# Tuning a minibinder against a Deinococcus acyltransferase

The target was an acyltransferase from Deinococcus, possibly just one domain of it. The site was a mostly helical patch near the N-terminus of the chain shown, mixing hydrophobic side chains with arginines and glutamines.

Target sequence: MSRVKFLAAQRLIAQLPATRMFEQKRQLLRWAGVQVGGGTRIHSGAHFDTAHVVLGEDIWIGGGVFIGGNPGAPVVIEDNVDIAPRVMIITGSHEVGGATRRAGPGFSKGVTIGRGSWLGAGSLVMPGVTLGPGSIVAAGSVVTKDVPPNSLVAGVPARLVRALEE

Starting binder, 76 residues: SDSFRRALGDFLKIPKEVLAIFRNSGGDSDERILRVVDIFQEFLRRNRDFFDSDDDDEEVEIFFNIFFFVLFFLLS

This is the structural model for those sequences.
């Protein structure tokens, strides 16, 4: 997967109209080696930090969204997921180090956003999280642990609020 | 419209600009990709009013289909 193709694709997408030309945005990502399903709509203000992302069908990705990904630790976003503005999905972190440098050894863990889920504006998904299908992350929440299917979670750190209908 | 005519004029200059890149490049494919993208990025920036127009969707779609075809042809 060419880093130059990916950087080029993202530079061009950023220049396209914010909420139009979605097929062209998909084709630019595919040219760069990113799997993108049909119907997926990407705001030009969304940022993909790397090409290690897999996008299903009929996704919405809002403006100001940050999607990470690393080799062996991708972000997988399944079909029918809605990602509201300024959501952040990260795959990299650090172990807690000593007092001279608290950001210790780095690690990467992938993230999976299950089909049909809705990530509320400004929420954060931490490395290694699997968000079960049909779940909702309330705006501003920080998801640090896996979320079961059909669940509404909220808070910092996010906690189960209630189960959702099938 | 004035924005359409400007966009067309700017777009027609791109093949000449790209040929100059290929003549001057030492075969570095990454450098050529980035330089071609710079040209297309500048074109999009200069013609944002045309591409952001609400009432020219058909013209914008045709233009971008040609734009996309030319871009990938030149980068192949």
């Amino acid at each position: 997967m060419s880093r130059v193709k990916f950087l080029a694709a993202q530079r061009l997408i950023a220049q396209l109209p914010a909420t139009r030309m979605f097929e062209q945005k998909r084709q630019l990502l595919r040219w760069a080696g990113v799997q993108v399903g049909g119907g997926t709509r990407i705001h030009s203000g969304a940022h993909f930090d790397t090409a290690h992302v897999v996008l299903g069908e009929d996704i919405w990705i809002g403006g100001g969204v940050f999607i990470g990904g690393n080799p062996g630790a991708p972000v997988v976003i399944e079909d029918n997921v809605d990602i509201a503005p300024r959501v952040m999905i990260i795959t990299g972190s650090h172990e807690v180090g000593g007092a001279t440098r608290r950001a210790g050894p780095g690690f990467s863990k992938g993230v999976t956003i299950g089909r049909g889920s809705w990530l509320g504006a400004g929420s954060l998904v931490m490395p290694g999280v699997t968000l079960g299908p049909g779940s909702i992350v309330a705006a501003g929440s920080v998801v640090t642990k896996d979320v079961p299917p059909n669940s509404l979670v909220a808070g910092v750190p996010a906690r189960l609020v209630r189960a959702l209908e099938e | 419209s004035d924005s359409f005519r400007r966009a067309l004029g700017d777009f027609l200059k791109i093949p000449k600009e790209v040929l100059a890149i290929f003549r001057n490049s030492g075969g570095d494919s990454d450098e050529r990709i980035l330089r071609v993208v710079d040209i297309f990025q500048e074109f999009l920036r200069r013609n944002r009013d045309f591409f952001d127009s609400d009432d020219d969707d058909e013209e914008v779609e045709i233009f971008f289909n040609i734009f996309f075809f030319v871009l990938f042809f030149l980068l192949s």

The binder met this patch mainly through helices 2 and 3. All structures and binding outcomes here were computed, and none was measured. Each round changed the incumbent, meaning the best design so far.

## Round 1: V60W and F64M

On binder helix 3, V60 touched target M21, while F64 packed against target L16, M21 and Q24. Swapping in W60 and M64 left predicted binding about level, so the starting design stayed.

W60 reached target R20 and M21, but M64 kept only M21. Binder F68 and L71 gained packing, while F51 and D57 lost polar links to R20. The gains and losses may have cancelled.

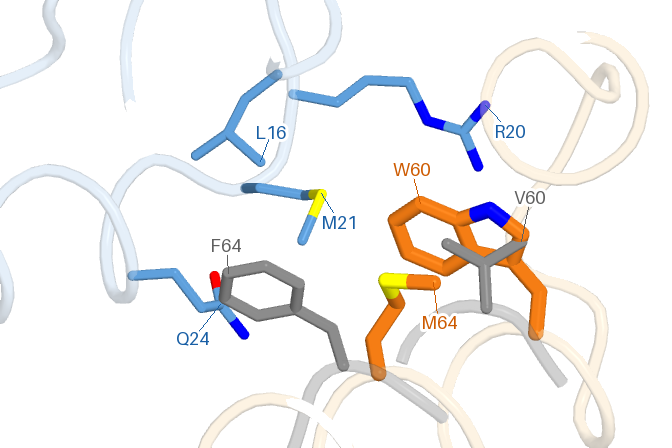
V60W and F64M near target L16, R20, M21 and Q24, with old side chains gray, new ones orange and target residues blue. The close-ups each come from a single predicted structure, whose polar contacts are dashed; the text follows the consensus of the predictions, so the two can differ.

## Round 2: Q41D

Q41, on binder helix 2, packed against target R11 and hydrogen-bonded to its side chain and backbone. The binder bearing Q41D was predicted to engage the target about as tightly as the incumbent, which stayed.

D41 formed a salt bridge with R11, apparently an even trade for the glutamine's contacts.

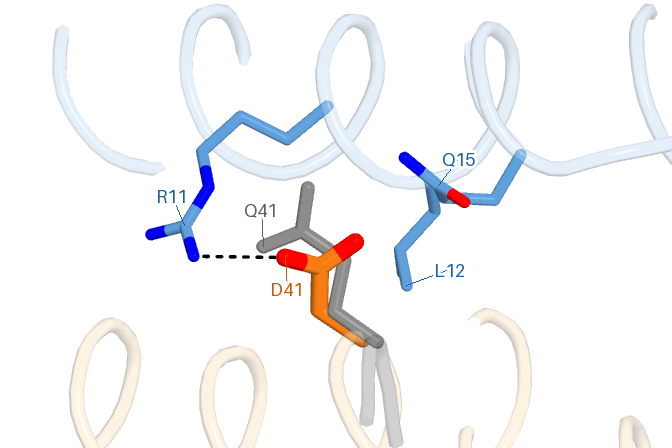
Q41D beside target R11, L12 and Q15.

## Round 3: F64I and L71P

Binder F64 lay against target L16, M21 and Q24, while L71, also on helix 3, only grazed target L12 and L28. Computationally, the double swap bound unfavorably compared with the incumbent and was dropped.

No reliable pose emerged. Proline disrupts helices, making L71P a suspect, though it was never tried alone.

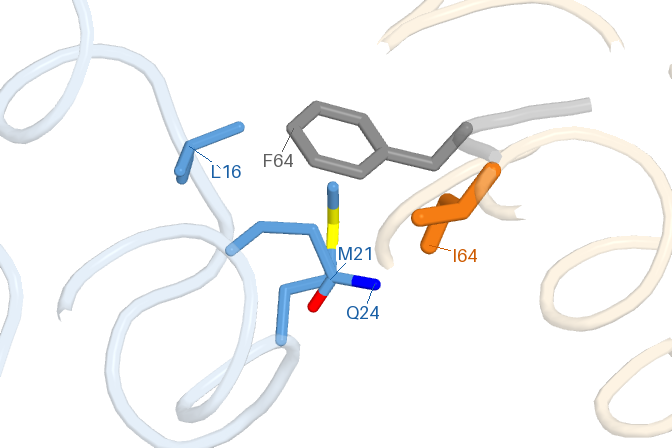
F64I beside target L16, M21 and Q24.

## Round 4: D30H

D30, on binder helix 2, rested on target V4. Swapping in histidine gave a weaker predicted binder, and D30 stayed.

The variant had no dependable placement, and the aspartate's modest contact does not explain why.

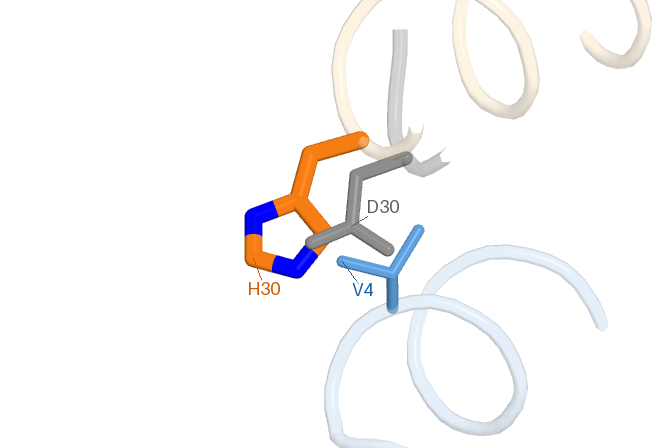
D30H beside target V4.

## Round 5: R48K

R48, on binder helix 2, hydrogen-bonded to target Q15. The binder bearing R48K engaged the target about as tightly as the incumbent in the model, and was not adopted.

K48 made no consistent target contact, suggesting that this hydrogen bond contributed little.

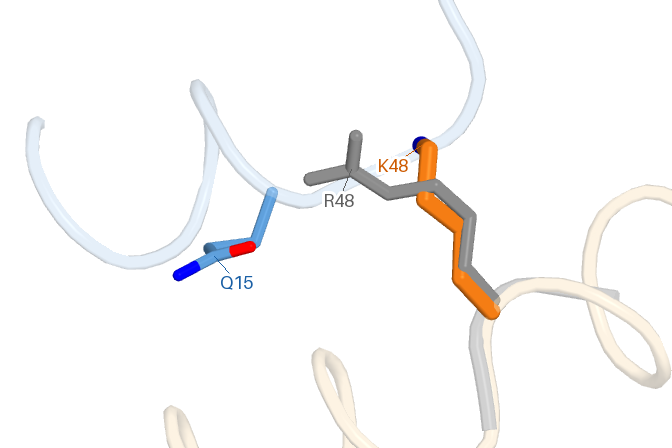
R48K beside target Q15.

## Round 6: Q41H and F64H

Binder Q41 was still hydrogen-bonded to target R11, and F64 still covered target L16, M21 and Q24. Computationally, the binder carrying both histidines bound favorably and became the incumbent.

H41 packed against and hydrogen-bonded to both R11 and Q15, while H64 touched only M21. Binder F51 gained target P17, L71 gained L12, and F68 gained M21 but lost L28. Binder D57 and V60 lost their contacts. A ring bridging two polar neighbors plausibly helped, but neither swap was isolated.

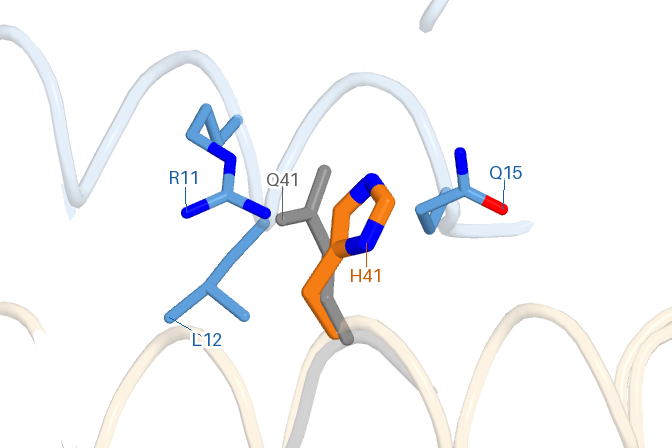
Q41H beside target R11, L12 and Q15.

## Round 7: L44H

L44, on binder helix 2, packed against target Q15 and L16. Swapping in histidine produced a much weaker predicted binder, which was discarded.

The model could not place it reliably. A polar ring was probably a poor substitute for leucine against L16.

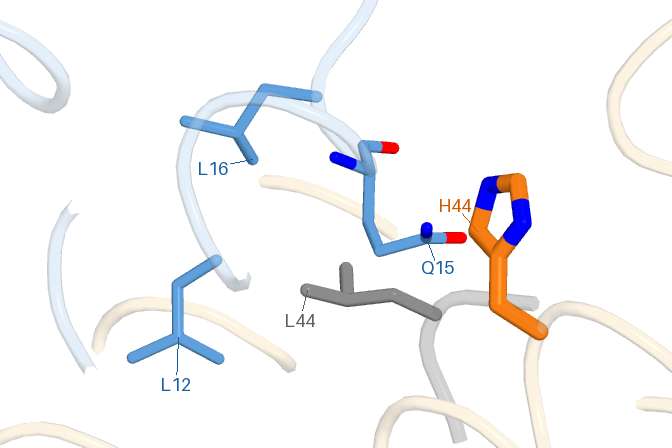
L44H beside target L12, Q15 and L16.

## Round 8: L75K

L75, near the end of binder helix 3, lay against target W31. The binder bearing L75K was predicted to engage far less tightly than the incumbent, so L75 stayed.

No trustworthy pose resulted. Charged, flexible lysine presumably could not reproduce leucine's fit against the indole ring.

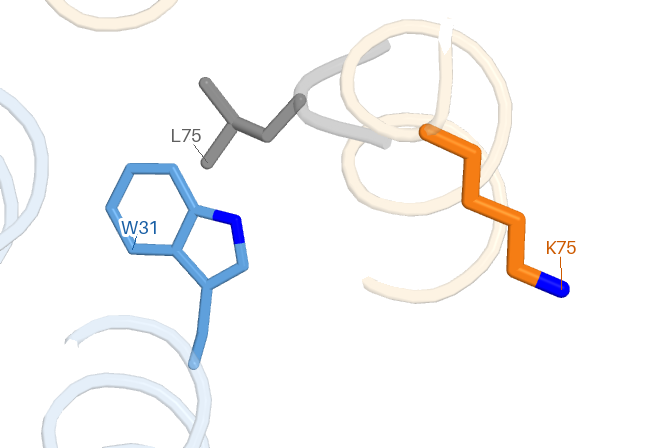
L75K overlaid on the incumbent's pose, beside target W31.

## Round 9: L44A

This swap shortened the binder leucine that contacted target Q15 and L16. Computationally, the variant bound very unfavorably compared with the incumbent and was dropped.

A44 only brushed Q15 and missed L16. Binder H41 and R48 rearranged their contacts, and F51 lost its backbone hydrogen bond to target R20. Together with L44H, this suggested that the position needed both bulk and hydrophobicity.

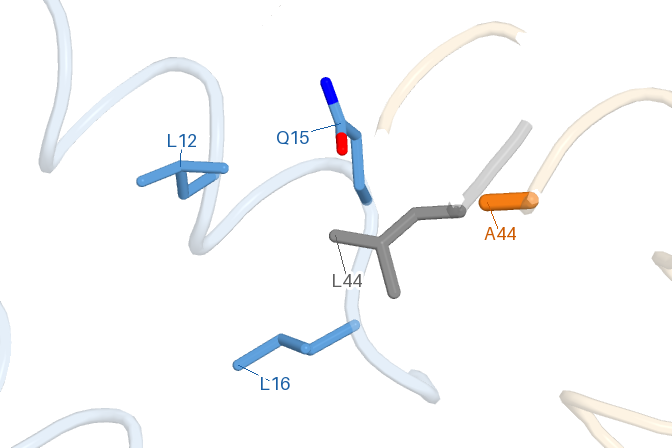
L44A beside target L12, Q15 and L16.

## Round 10: R48L and L75N

Binder R48 hydrogen-bonded to target Q15, and L75 packed on target W31. Swapping in L48 and N75 left a far weaker predicted binder, and neither was kept.

Its placement was uncertain. Earlier rounds pointed toward losing L75 as the cause, although R48L could have contributed.

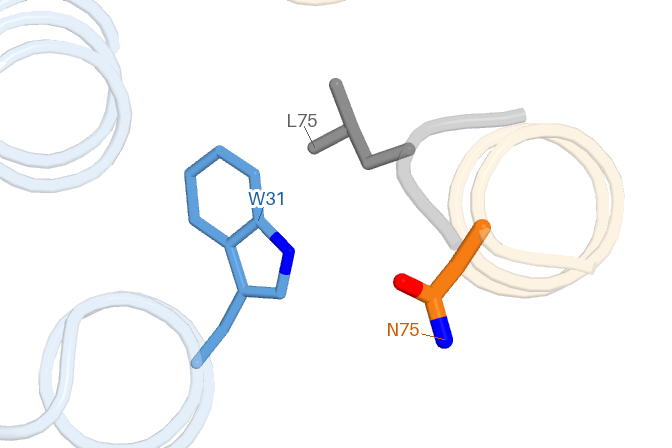
L75N overlaid on the incumbent's pose, beside target W31.

## Round 11: D52A and F72Y

D52, on binder helix 2, hydrogen-bonded through its backbone to target R20, and F72, on helix 3, packed against target Q27 and L28. The binder bearing both swaps was predicted to engage less tightly, so the incumbent stayed.

A52 kept the backbone bond. Y72 kept its packing and added hydrogen bonds to Q27 and the backbone of target Q24. These contacts do not explain the decline.

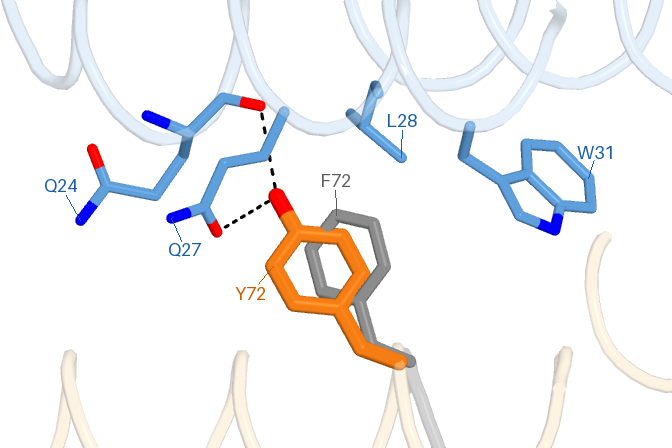
F72Y beside target Q24, Q27, L28 and W31.

## Round 12: I39L and F72S

I39, on binder helix 2, had no regular target contact, whereas F72 sat on target Q27 and L28. Computationally, this pair bound far worse than the incumbent and was discarded.

No convincing pose emerged. Serine likely left the ring's space unfilled, though I39L might also have disturbed the binder's fold.

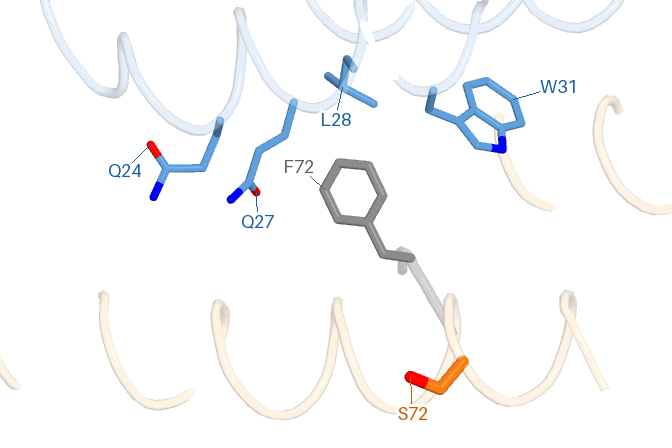
F72S overlaid on the incumbent's pose, beside target Q24, Q27, L28 and W31.

## Round 13: I33V and F68H

I33, on binder helix 2, touched target K5 and W31, while F68, on helix 3, covered target L16, M21 and Q24. Swapping in V33 and H68 gave a much weaker predicted binder, so both were dropped.

The complex could not be modelled with confidence. Both swaps reduced hydrophobic surface, and either could have been responsible.

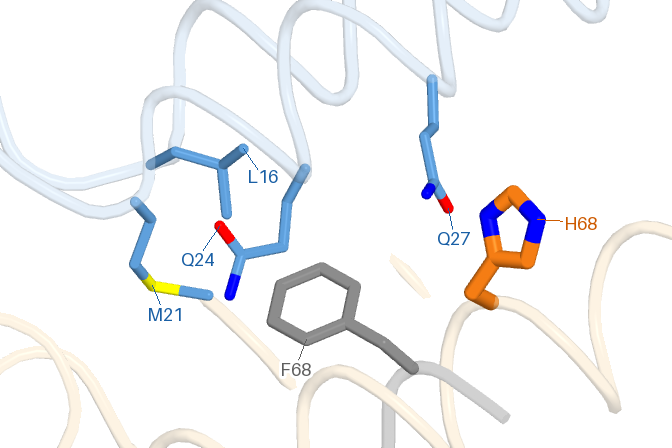
F68H beside target L16, M21, Q24 and Q27.

## Round 14: V37M

V37, on binder helix 2, nestled against target A8 and L12. The binder bearing V37M was predicted to engage far less tightly than the incumbent and was not kept.

It found no reliable pose. Methionine was probably too long for a spot so close to the target helix.

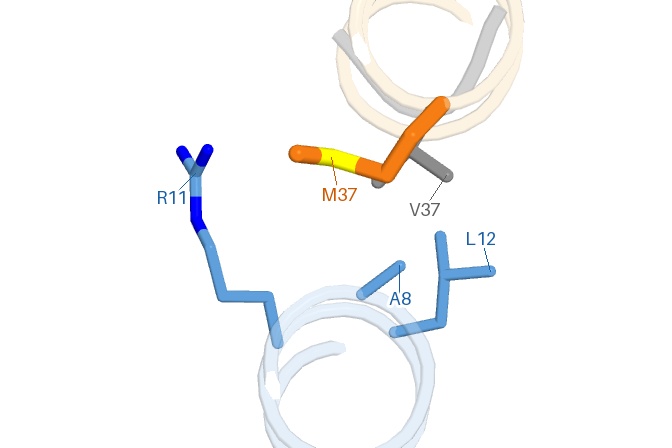
V37M beside target A8, R11 and L12.

## Round 15: L71K

In the incumbent, binder L71 packed on target L12. Computationally, the binder carrying L71K bound very unfavorably, and the leucine stayed.

The pose was again uncertain. Putting a charge against hydrophobic L12 was likely costly.

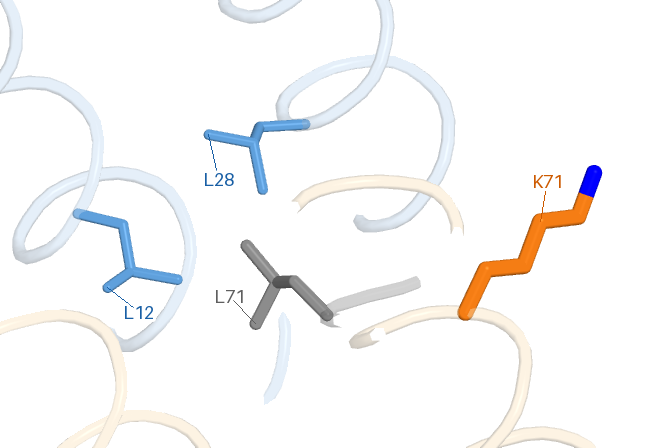
L71K overlaid on the incumbent's pose, beside target L12 and L28.

## Round 16: L75F

Binder L75 still rested against target W31. Swapping in phenylalanine made a far weaker predicted binder, which was dropped.

No dependable pose emerged, even with a hydrophobic replacement. Alongside the lysine and asparagine variants, this suggested that leucine's shape mattered as well as its greasiness.

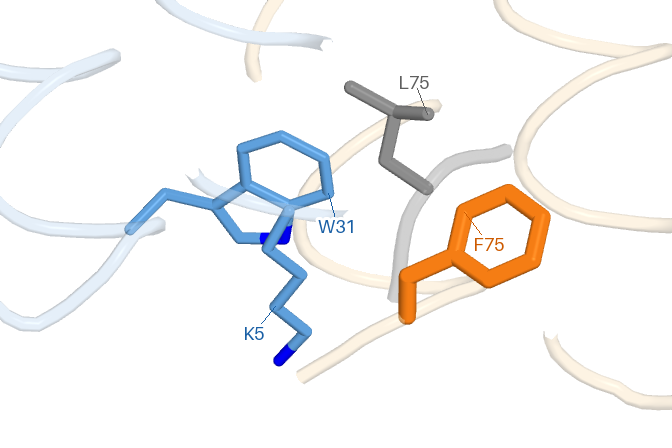
L75F beside target K5 and W31.

## Round 17: V37T

This swap replaced one methyl of binder V37, which touched target A8 and L12, with a hydroxyl. The binder bearing V37T was predicted to engage more tightly and became the incumbent.

T37 kept both contacts and added packing against target R11. Unlike methionine, threonine preserved valine's compact, branched shape, and its polarity may have suited the neighboring arginine, although no hydrogen bond appeared.

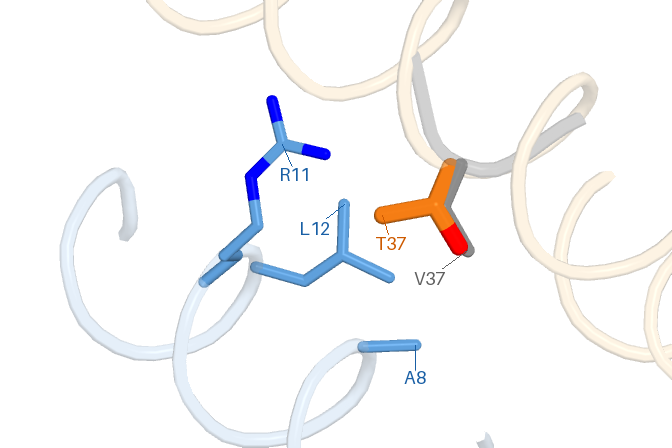
V37T beside target A8, R11 and L12.

## Round 18: D57L and V60F

Neither D57, in a binder loop, nor V60, on helix 3, still made steady contact with the target. Computationally, the double swap bound unfavorably compared with the incumbent, which stayed.

L57 and F60 made no lasting target contact either, so the contacts leave this result unexplained.

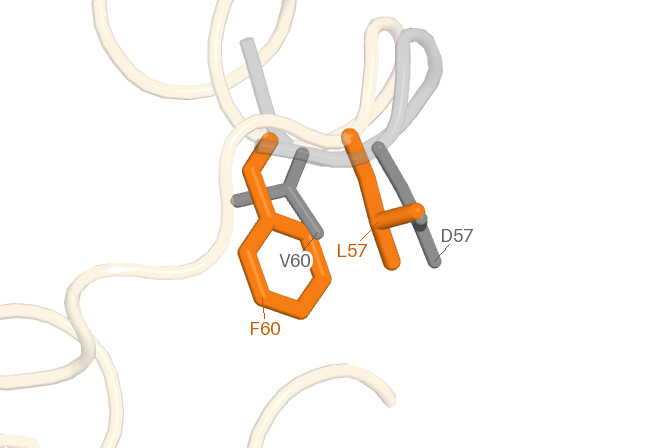
D57L and V60F, with no target residue close enough to draw.

## The best design

The round 17 design was best overall. It carried V37T, Q41H and F64H, had a confidently modelled interface, and was predicted to bind far better than the start.

Final sequence: SDSFRRALGDFLKIPKEVLAIFRNSGGDSDERILRVTDIFHEFLRRNRDFFDSDDDDEEVEIFHNIFFFVLFFLLS

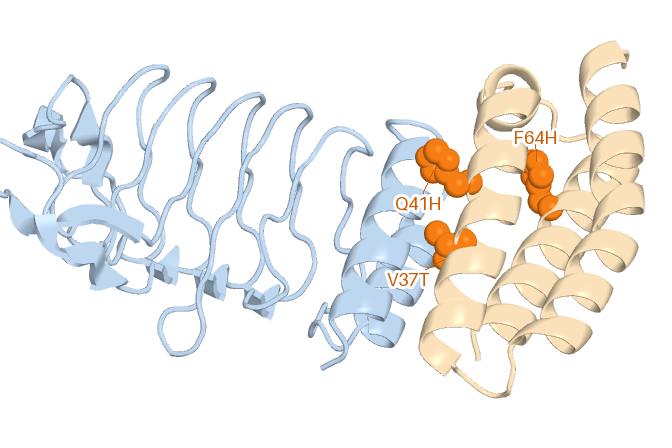
The final complex, with the target pale blue, the binder pale orange and side chains that differ from the start as orange spheres.

## What this target wants

The predictions favored a closely fitted hydrophobic core. Single swaps gave the clearest support for binder L44 against target Q15 and L16, L71 against L12, and L75 against W31. Paired swaps also suggested keeping binder I33 by target W31, F68 over L16 and M21, and F72 over Q27 and L28.

Around that core, the predictions favored compact threonine at binder position 37, facing target A8, R11 and L12. Histidines at 41, by target R11 and Q15, and at 64, by M21, helped as a pair. Binder D30 was preferred to histidine, while position 48 tolerated lysine.

The predictions argued against charged or polar replacements for the core leucines, shrinking position 44, lengthening 37 or putting phenylalanine at 75. A new salt bridge or extra hydrogen bonds did not guarantee better predicted binding.